Student: How does a minibinder grip a site that combines a strand's exposed backbone, which needs hydrogen-bond partners, with a partly greasy helical surface? The target is diaminopimelate epimerase from Streptococcus.

Target sequence: MKEKIYHPQLEHSAKNMGSGGLEVLSTPALVAFMENLAYEVLQENLPKGQSSVGTQISIEHLAASPIHQTIRIQINEWKKDGRKHIFTLQAYANQTLLATAQHTRYIVDVERFLGKLS

Starting binder: HSLLLSDFAGRLRIDIEFDPDTLRITGLSVEADGKRRDFDLDFKVRFDGRFSFAFAVAALLYEFFRSS

Modelled complex:
Amino acid sequence: MKEKIYHPQLEHSAKNMGSGGLEVLSTPALVAFMENLAYEVLQENLPKGQSSVGTQISIEHLAASPIHQTIRIQINEWKKDGRKHIFTLQAYANQTLLATAQHTRYIVDVERFLGKLS
Amino acid sequence: HSLLLSDFAGRLRIDIEFDPDTLRITGLSVEADGKRRDFDLDFKVRFDGRFSFAFAVAALLYEFFRSS
């Protein structure tokens, strides 16, 4: 099972990300961490010139955590469907479940995808 | 009221879909406190892969709590 430890900083708080007024870990920060883990795990097995883009996320943010609390994010399930990779993730503070998510990434050829942006 | 929803009092559910062929967000919804809102926000998701949805979530929550 793939997992990664995150150490949120003040810039990841709900106050500083504009999603609330408290110095607690924000929902956008959890999304960024979960996407980071899925991206890194997928990228380890991709040939040069390929990457992935997020195409979907569903997150349930279930509990708050203080901004300096260490967060463990884990991939509970990983399915491949053609170019789609579908991840199920959970985020924990110690033994407390903070969030669950499903996240889909789509494999792209980097140069072709960037050509669409320009 | 809006300051508490993202952090303590209840479940926050966010659903975002992005079409990599058109580079458009095709689905946005927030559910908090049993109330669900769908949004039609037209903005590009950043391509760097690490943070493309984080900015969308931040913008969505800003709109959700500002309008409540």

Tutor: The starting binder pairs its first strand with target T55 to H61 and lays its second helix across target T27 to A32. All structures and effects here are computed, and none is experimentally confirmed. Each mutant edits the current lead, initially this binder.

Student: What does L3F+L12V+V57T do?

Tutor: Predicted binding is improved, and this becomes the current lead. Strand residue 12 keeps its backbone bond to target H61 but leaves target T27. On the helix, threonine 57, shaped like valine but more polar, still meets target T27, P28 and V31. Loop residue F3 makes no lasting contact. These contacts don't explain the gain.

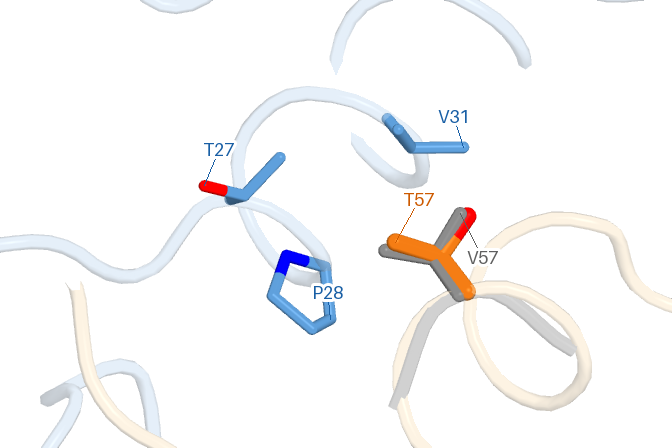
V57T beside target T27, P28 and V31, with the old side chain gray, the new one orange and target residues blue. Throughout, dashed lines are the polar contacts of just the one model drawn; the description keeps to bonds found in a majority of the models.

Student: And L5F+D7P+G49K?

Tutor: Predicted binding is essentially unchanged, so the current lead stays. All are loop edits. Residue 7 trades target A14 for H61, while binder F5 and K49 find no stable partner.

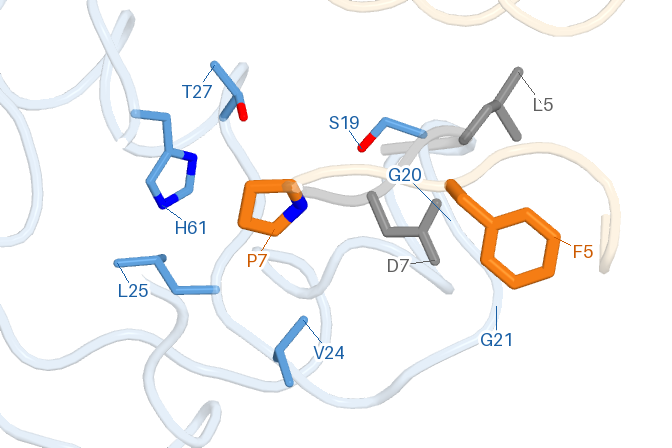
L5F and D7P near target V24, T27 and H61.

Student: What about D7E+E17R+F53W?

Tutor: It is inferior by the score. Binder F53, on the helix, nestles against target E35, G54 to I57 and H103; tryptophan loses all of that, perhaps being too bulky. Strand residue 17 leaves target Q56, and binder E7 only grazes target H61.

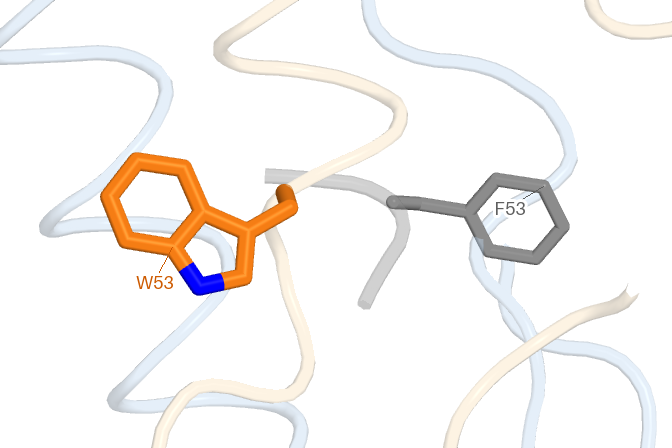
F53W, with no target residue near enough to draw.

Student: How does I16F+T57W fare?

Tutor: It is computed to be unfavorable. Strand residue 16 keeps its hold on target I57, but tryptophan 57 loses target T27, P28 and V31. Binder A58 and L61 also leave target P28, suggesting that the large ring displaces the helix.

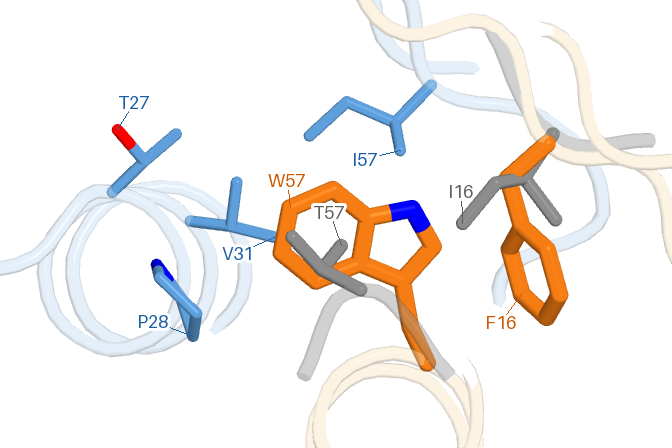
I16F and T57W with target T27, P28, V31 and I57.

Student: What happens with R11P+I14V+G49K?

Tutor: It is predicted to stabilize the complex and becomes the current lead. Proline 11, just before the strand, adds target E60 to the existing L62 contact and may stiffen the loop. Valine 14 preserves pairing and packing with target I59, and lysine 49 reaches target L114. G49K also appeared in a neutral mutant, and no edit can be credited alone.

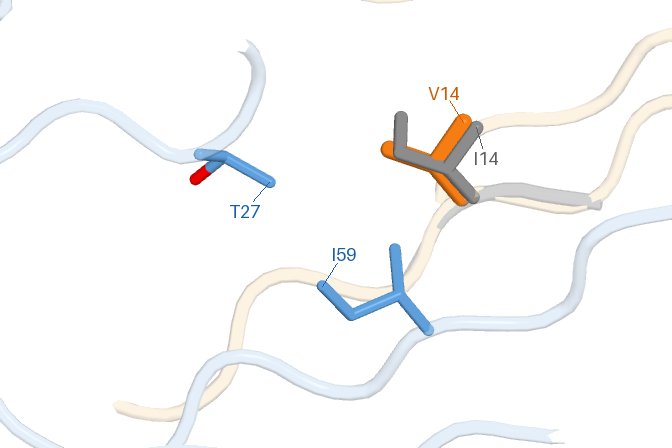
I14V beside target T27 and I59.

Student: What about D7Y+R13D?

Tutor: Predicted binding is sharply reduced. Strand residue R13 only brushes target S58 to E60, whereas aspartate puts negative charge against target E60, so repulsion is plausible. Binder Y7 gains target A14, but neighboring F8 loses target A63 and A64.

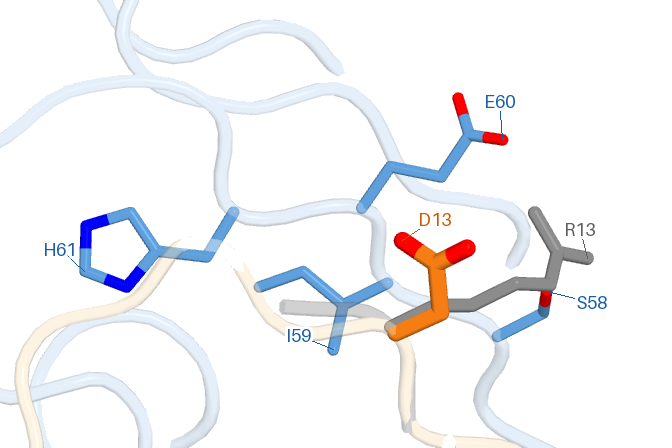
R13D beside target S58, I59, E60 and H61.

Student: And P11A+Y62M?

Tutor: This is expected to reduce affinity. Alanine 11 merely skims target H61 and L62, where proline rests on target E60 and L62. Helix residue 62 has no persistent contact either way, so losing the proline ring is the likelier cause.

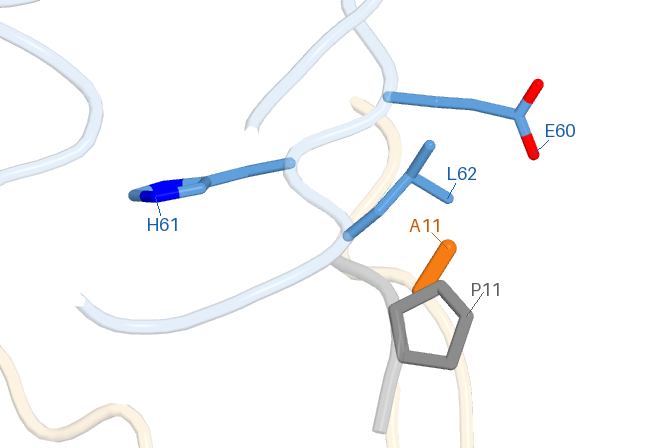
P11A near target E60, H61 and L62.

Student: What does F8W+I16L+L61F give?

Tutor: It is about level by the score, and isn't kept. Loop residue 8 loses target H61 to A64, and residue 16 retains only backbone pairing with target I57. Helix residue 61 keeps target P28 and swaps T27 for V31. In the shifted pose, binder F51 gains target F113, L114 and L117, which may compensate.

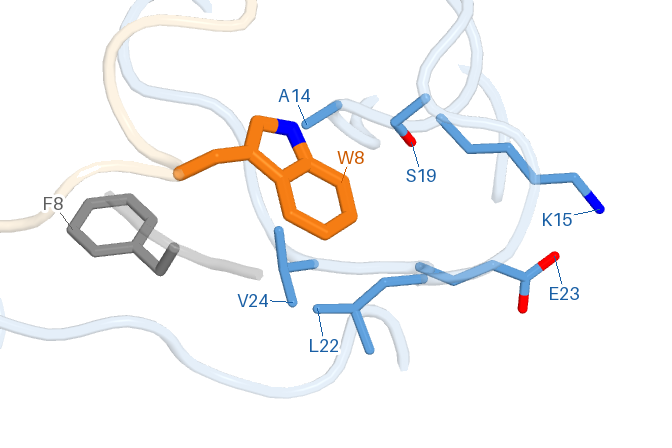
F8W with target A14, S19, L22 and V24.

Student: How about D15E+I16M+P20D?

Tutor: It is computed to be strongly unfavorable. No reliable binding arrangement emerges, so new contacts can't be read. In the current lead, binder D15 hydrogen-bonds to target S58, I16 lies against target I57, and loop residue P20 touches target T55 and Y106. Longer, more flexible strand side chains and an added charge could each disturb that fit.

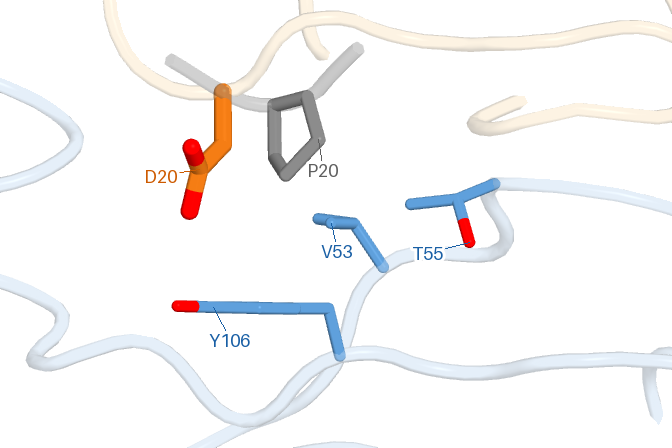
P20D with target V53, T55 and Y106.

Student: And A54L+L61A+F65Y on the helix?

Tutor: The mutant is predicted to destabilize the complex. Leucine 54 moves from target A32 to E35, G54, Q56 and I57, apparently crowding binder F53, which loses target G54 and T55. Alanine 61 gives up target T27 and P28, probably being too short. Residue 65 stays clear of the target.

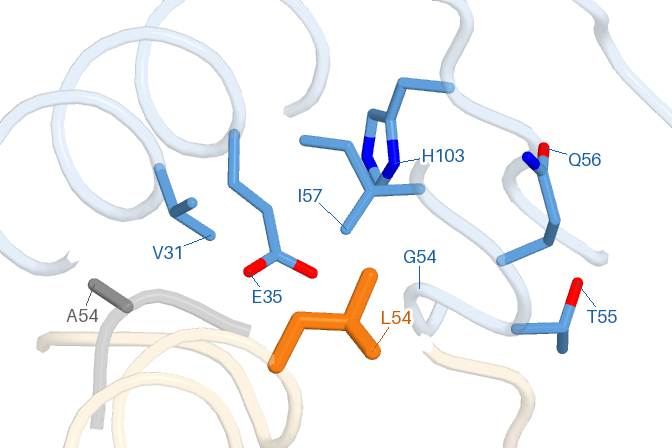
A54L beside target E35, G54, Q56 and I57.

Student: What of F3M+F8Q+F53Y?

Tutor: Predicted binding is reduced. Tyrosine 53 adds hydrogen bonds to the backbone of target G54 and T55 but loses target Q56 and H103. Glutamine 8 abandons target H61 to A64, and methionine 3 scarcely reaches target S19. The new bonds may not repay the lost packing.

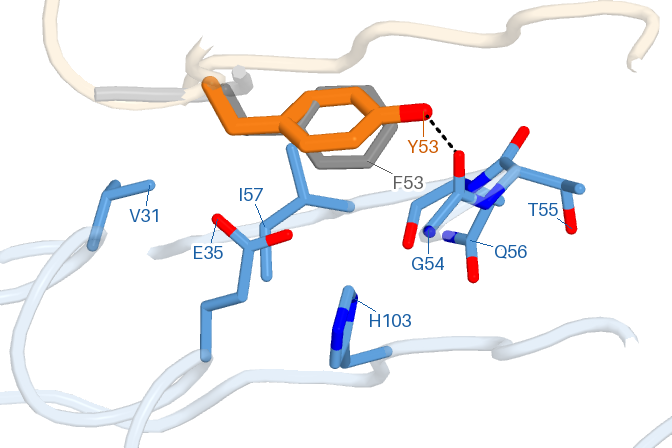
F53Y among target G54, T55, Q56, I57 and H103.

Student: What about P11I+F53M+L61Q?

Tutor: It is far inferior by the score. Methionine 53 gains a backbone bond to target E35 but packs only against target G54, probably for want of a broad ring. Isoleucine 11 loses target E60, and polar glutamine 61 loses target T27, each keeping just part of its old footing.

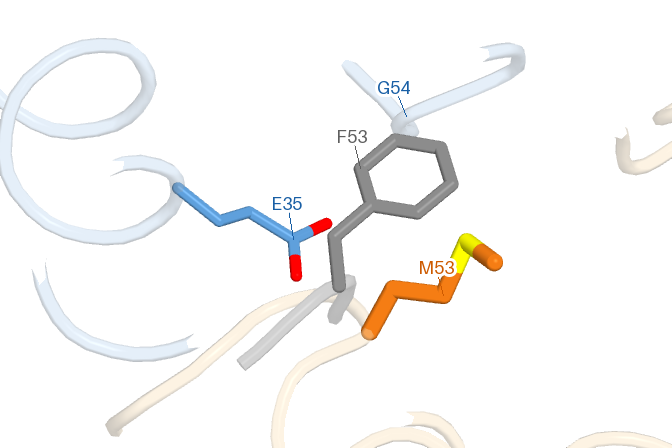
F53M near target E35 and G54.

Student: And V12M+R13A+L23I?

Tutor: That is computed to be unfavorable. Residue 12 still pairs with target H61, and residue 13 remains peripheral. Loop residue 23 keeps target F113 and L117 but loses K116. Binder P11 also slips off target E60 and L62, perhaps because the adjacent strand edits reposition it.

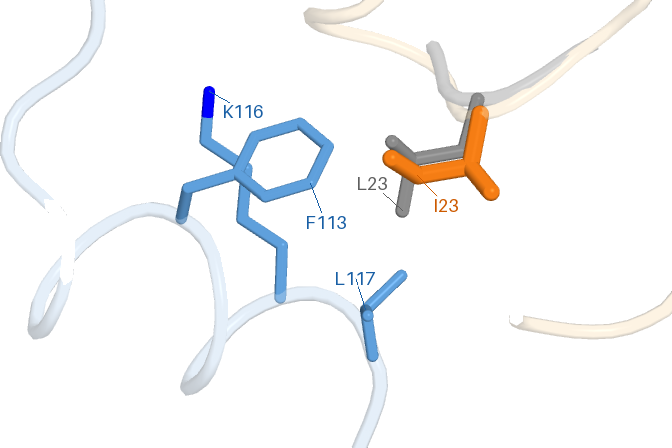
L23I beside target F113, K116 and L117.

Student: What does F18L+L61I do?

Tutor: It is expected to enhance affinity greatly and becomes the current lead. Strand residue 18 keeps its backbone bond and packing with target T55. Residue 61 retains target T27 and exchanges P28 for S19. These compact hydrophobic side chains may seat better, though the contacts hardly explain so large a gain: binder D21 even loses its salt bridge to target K116.

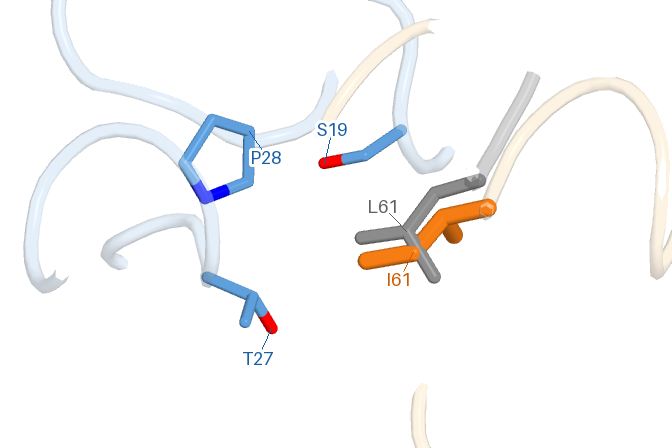
L61I near target S19, T27 and P28.

Student: And L5F+E17R+L18F?

Tutor: Predicted binding is greatly reduced. Yet that salt bridge returns, arginine 17 settles against target Q56, and residue 18 still holds target T55. Binder F5 remains unengaged, while F8 loses target L62. The contacts leave the drop largely unexplained, but the result fits a preference for leucine at 18, or against arginine at 17.

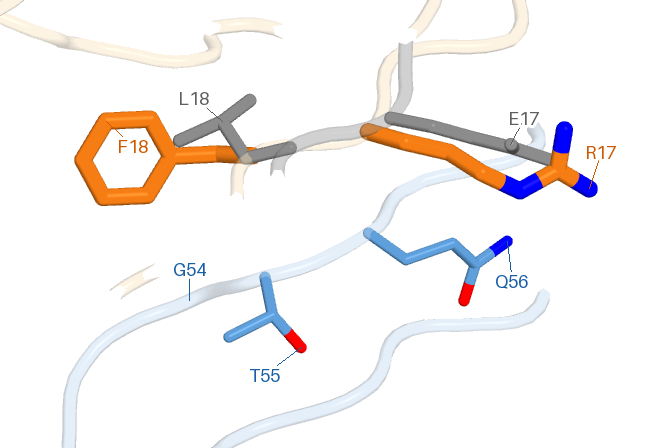
L18F and E17R along target G54, T55 and Q56.

Student: How does D7P+F8L+L23A fare?

Tutor: It is predicted to destabilize the complex severely. The binder adopts a different pose: proline 7 leaves target L22 and takes over target H61 to A64, while residue 8 moves from there to target V24. Alanine 23 still touches target F113. D7P appeared earlier in a neutral mutant, so the smaller side chains at 8 and 23, or the combination, may be responsible.

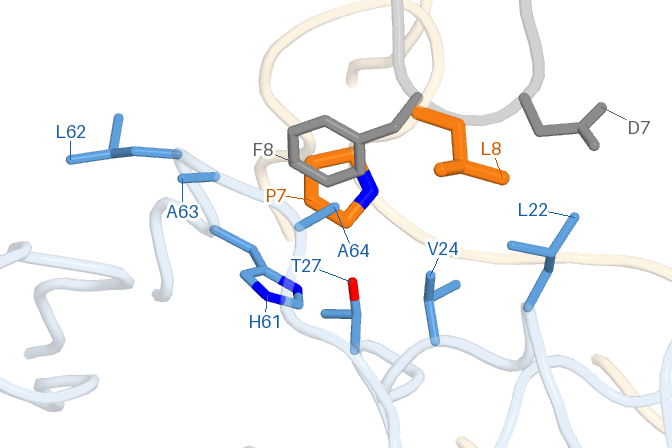
F8L and D7P with target L22, V24 and H61 to A64.

Student: Which design is best overall?

Tutor: The current lead, carrying L3F+R11P+L12V+I14V+F18L+G49K+V57T+L61I. It is far superior to the start by the score, with a confidently modelled interface.

Final binder: HSFLLSDFAGPVRVDIELDPDTLRITGLSVEADGKRRDFDLDFKVRFDKRFSFAFATAALIYEFFRSS

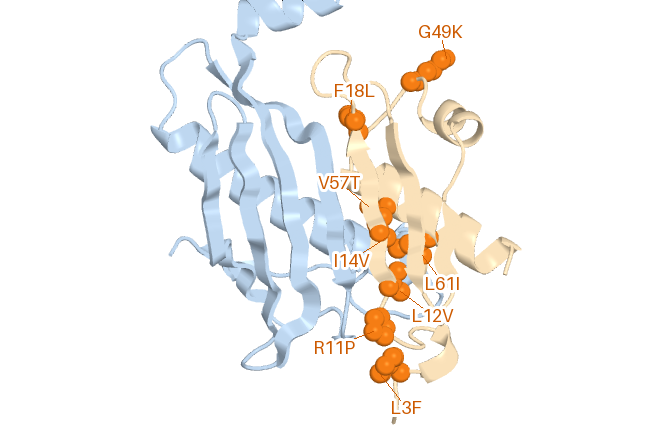
The final complex, with the target pale blue, the binder pale orange and side chains that differ from the start as orange spheres.

Student: So what does this target want?

Tutor: The predictions favor a strand whose backbone pairs with target H61, I59, I57 and T55, using aliphatic binder residues V12, V14, I16 and L18, with D15 hydrogen-bonding to target S58. In the loops, they favor binder P11 against target L62, F8 over target H61 to A64, and P20 and L23 beside target Y106 and F113.

On the helix, they favor phenylalanine at 53 against target G54 to I57 and H103, small residues at 54 and 57 near target P28, and isoleucine at 61 beside target S19 and T27.

They argue against negative charge at binder 13 facing target E60, replacing F53 or P11, bulk at 54 or 57, and a tiny or polar residue at 61. Since the edits came in groups, each preference remains an inference.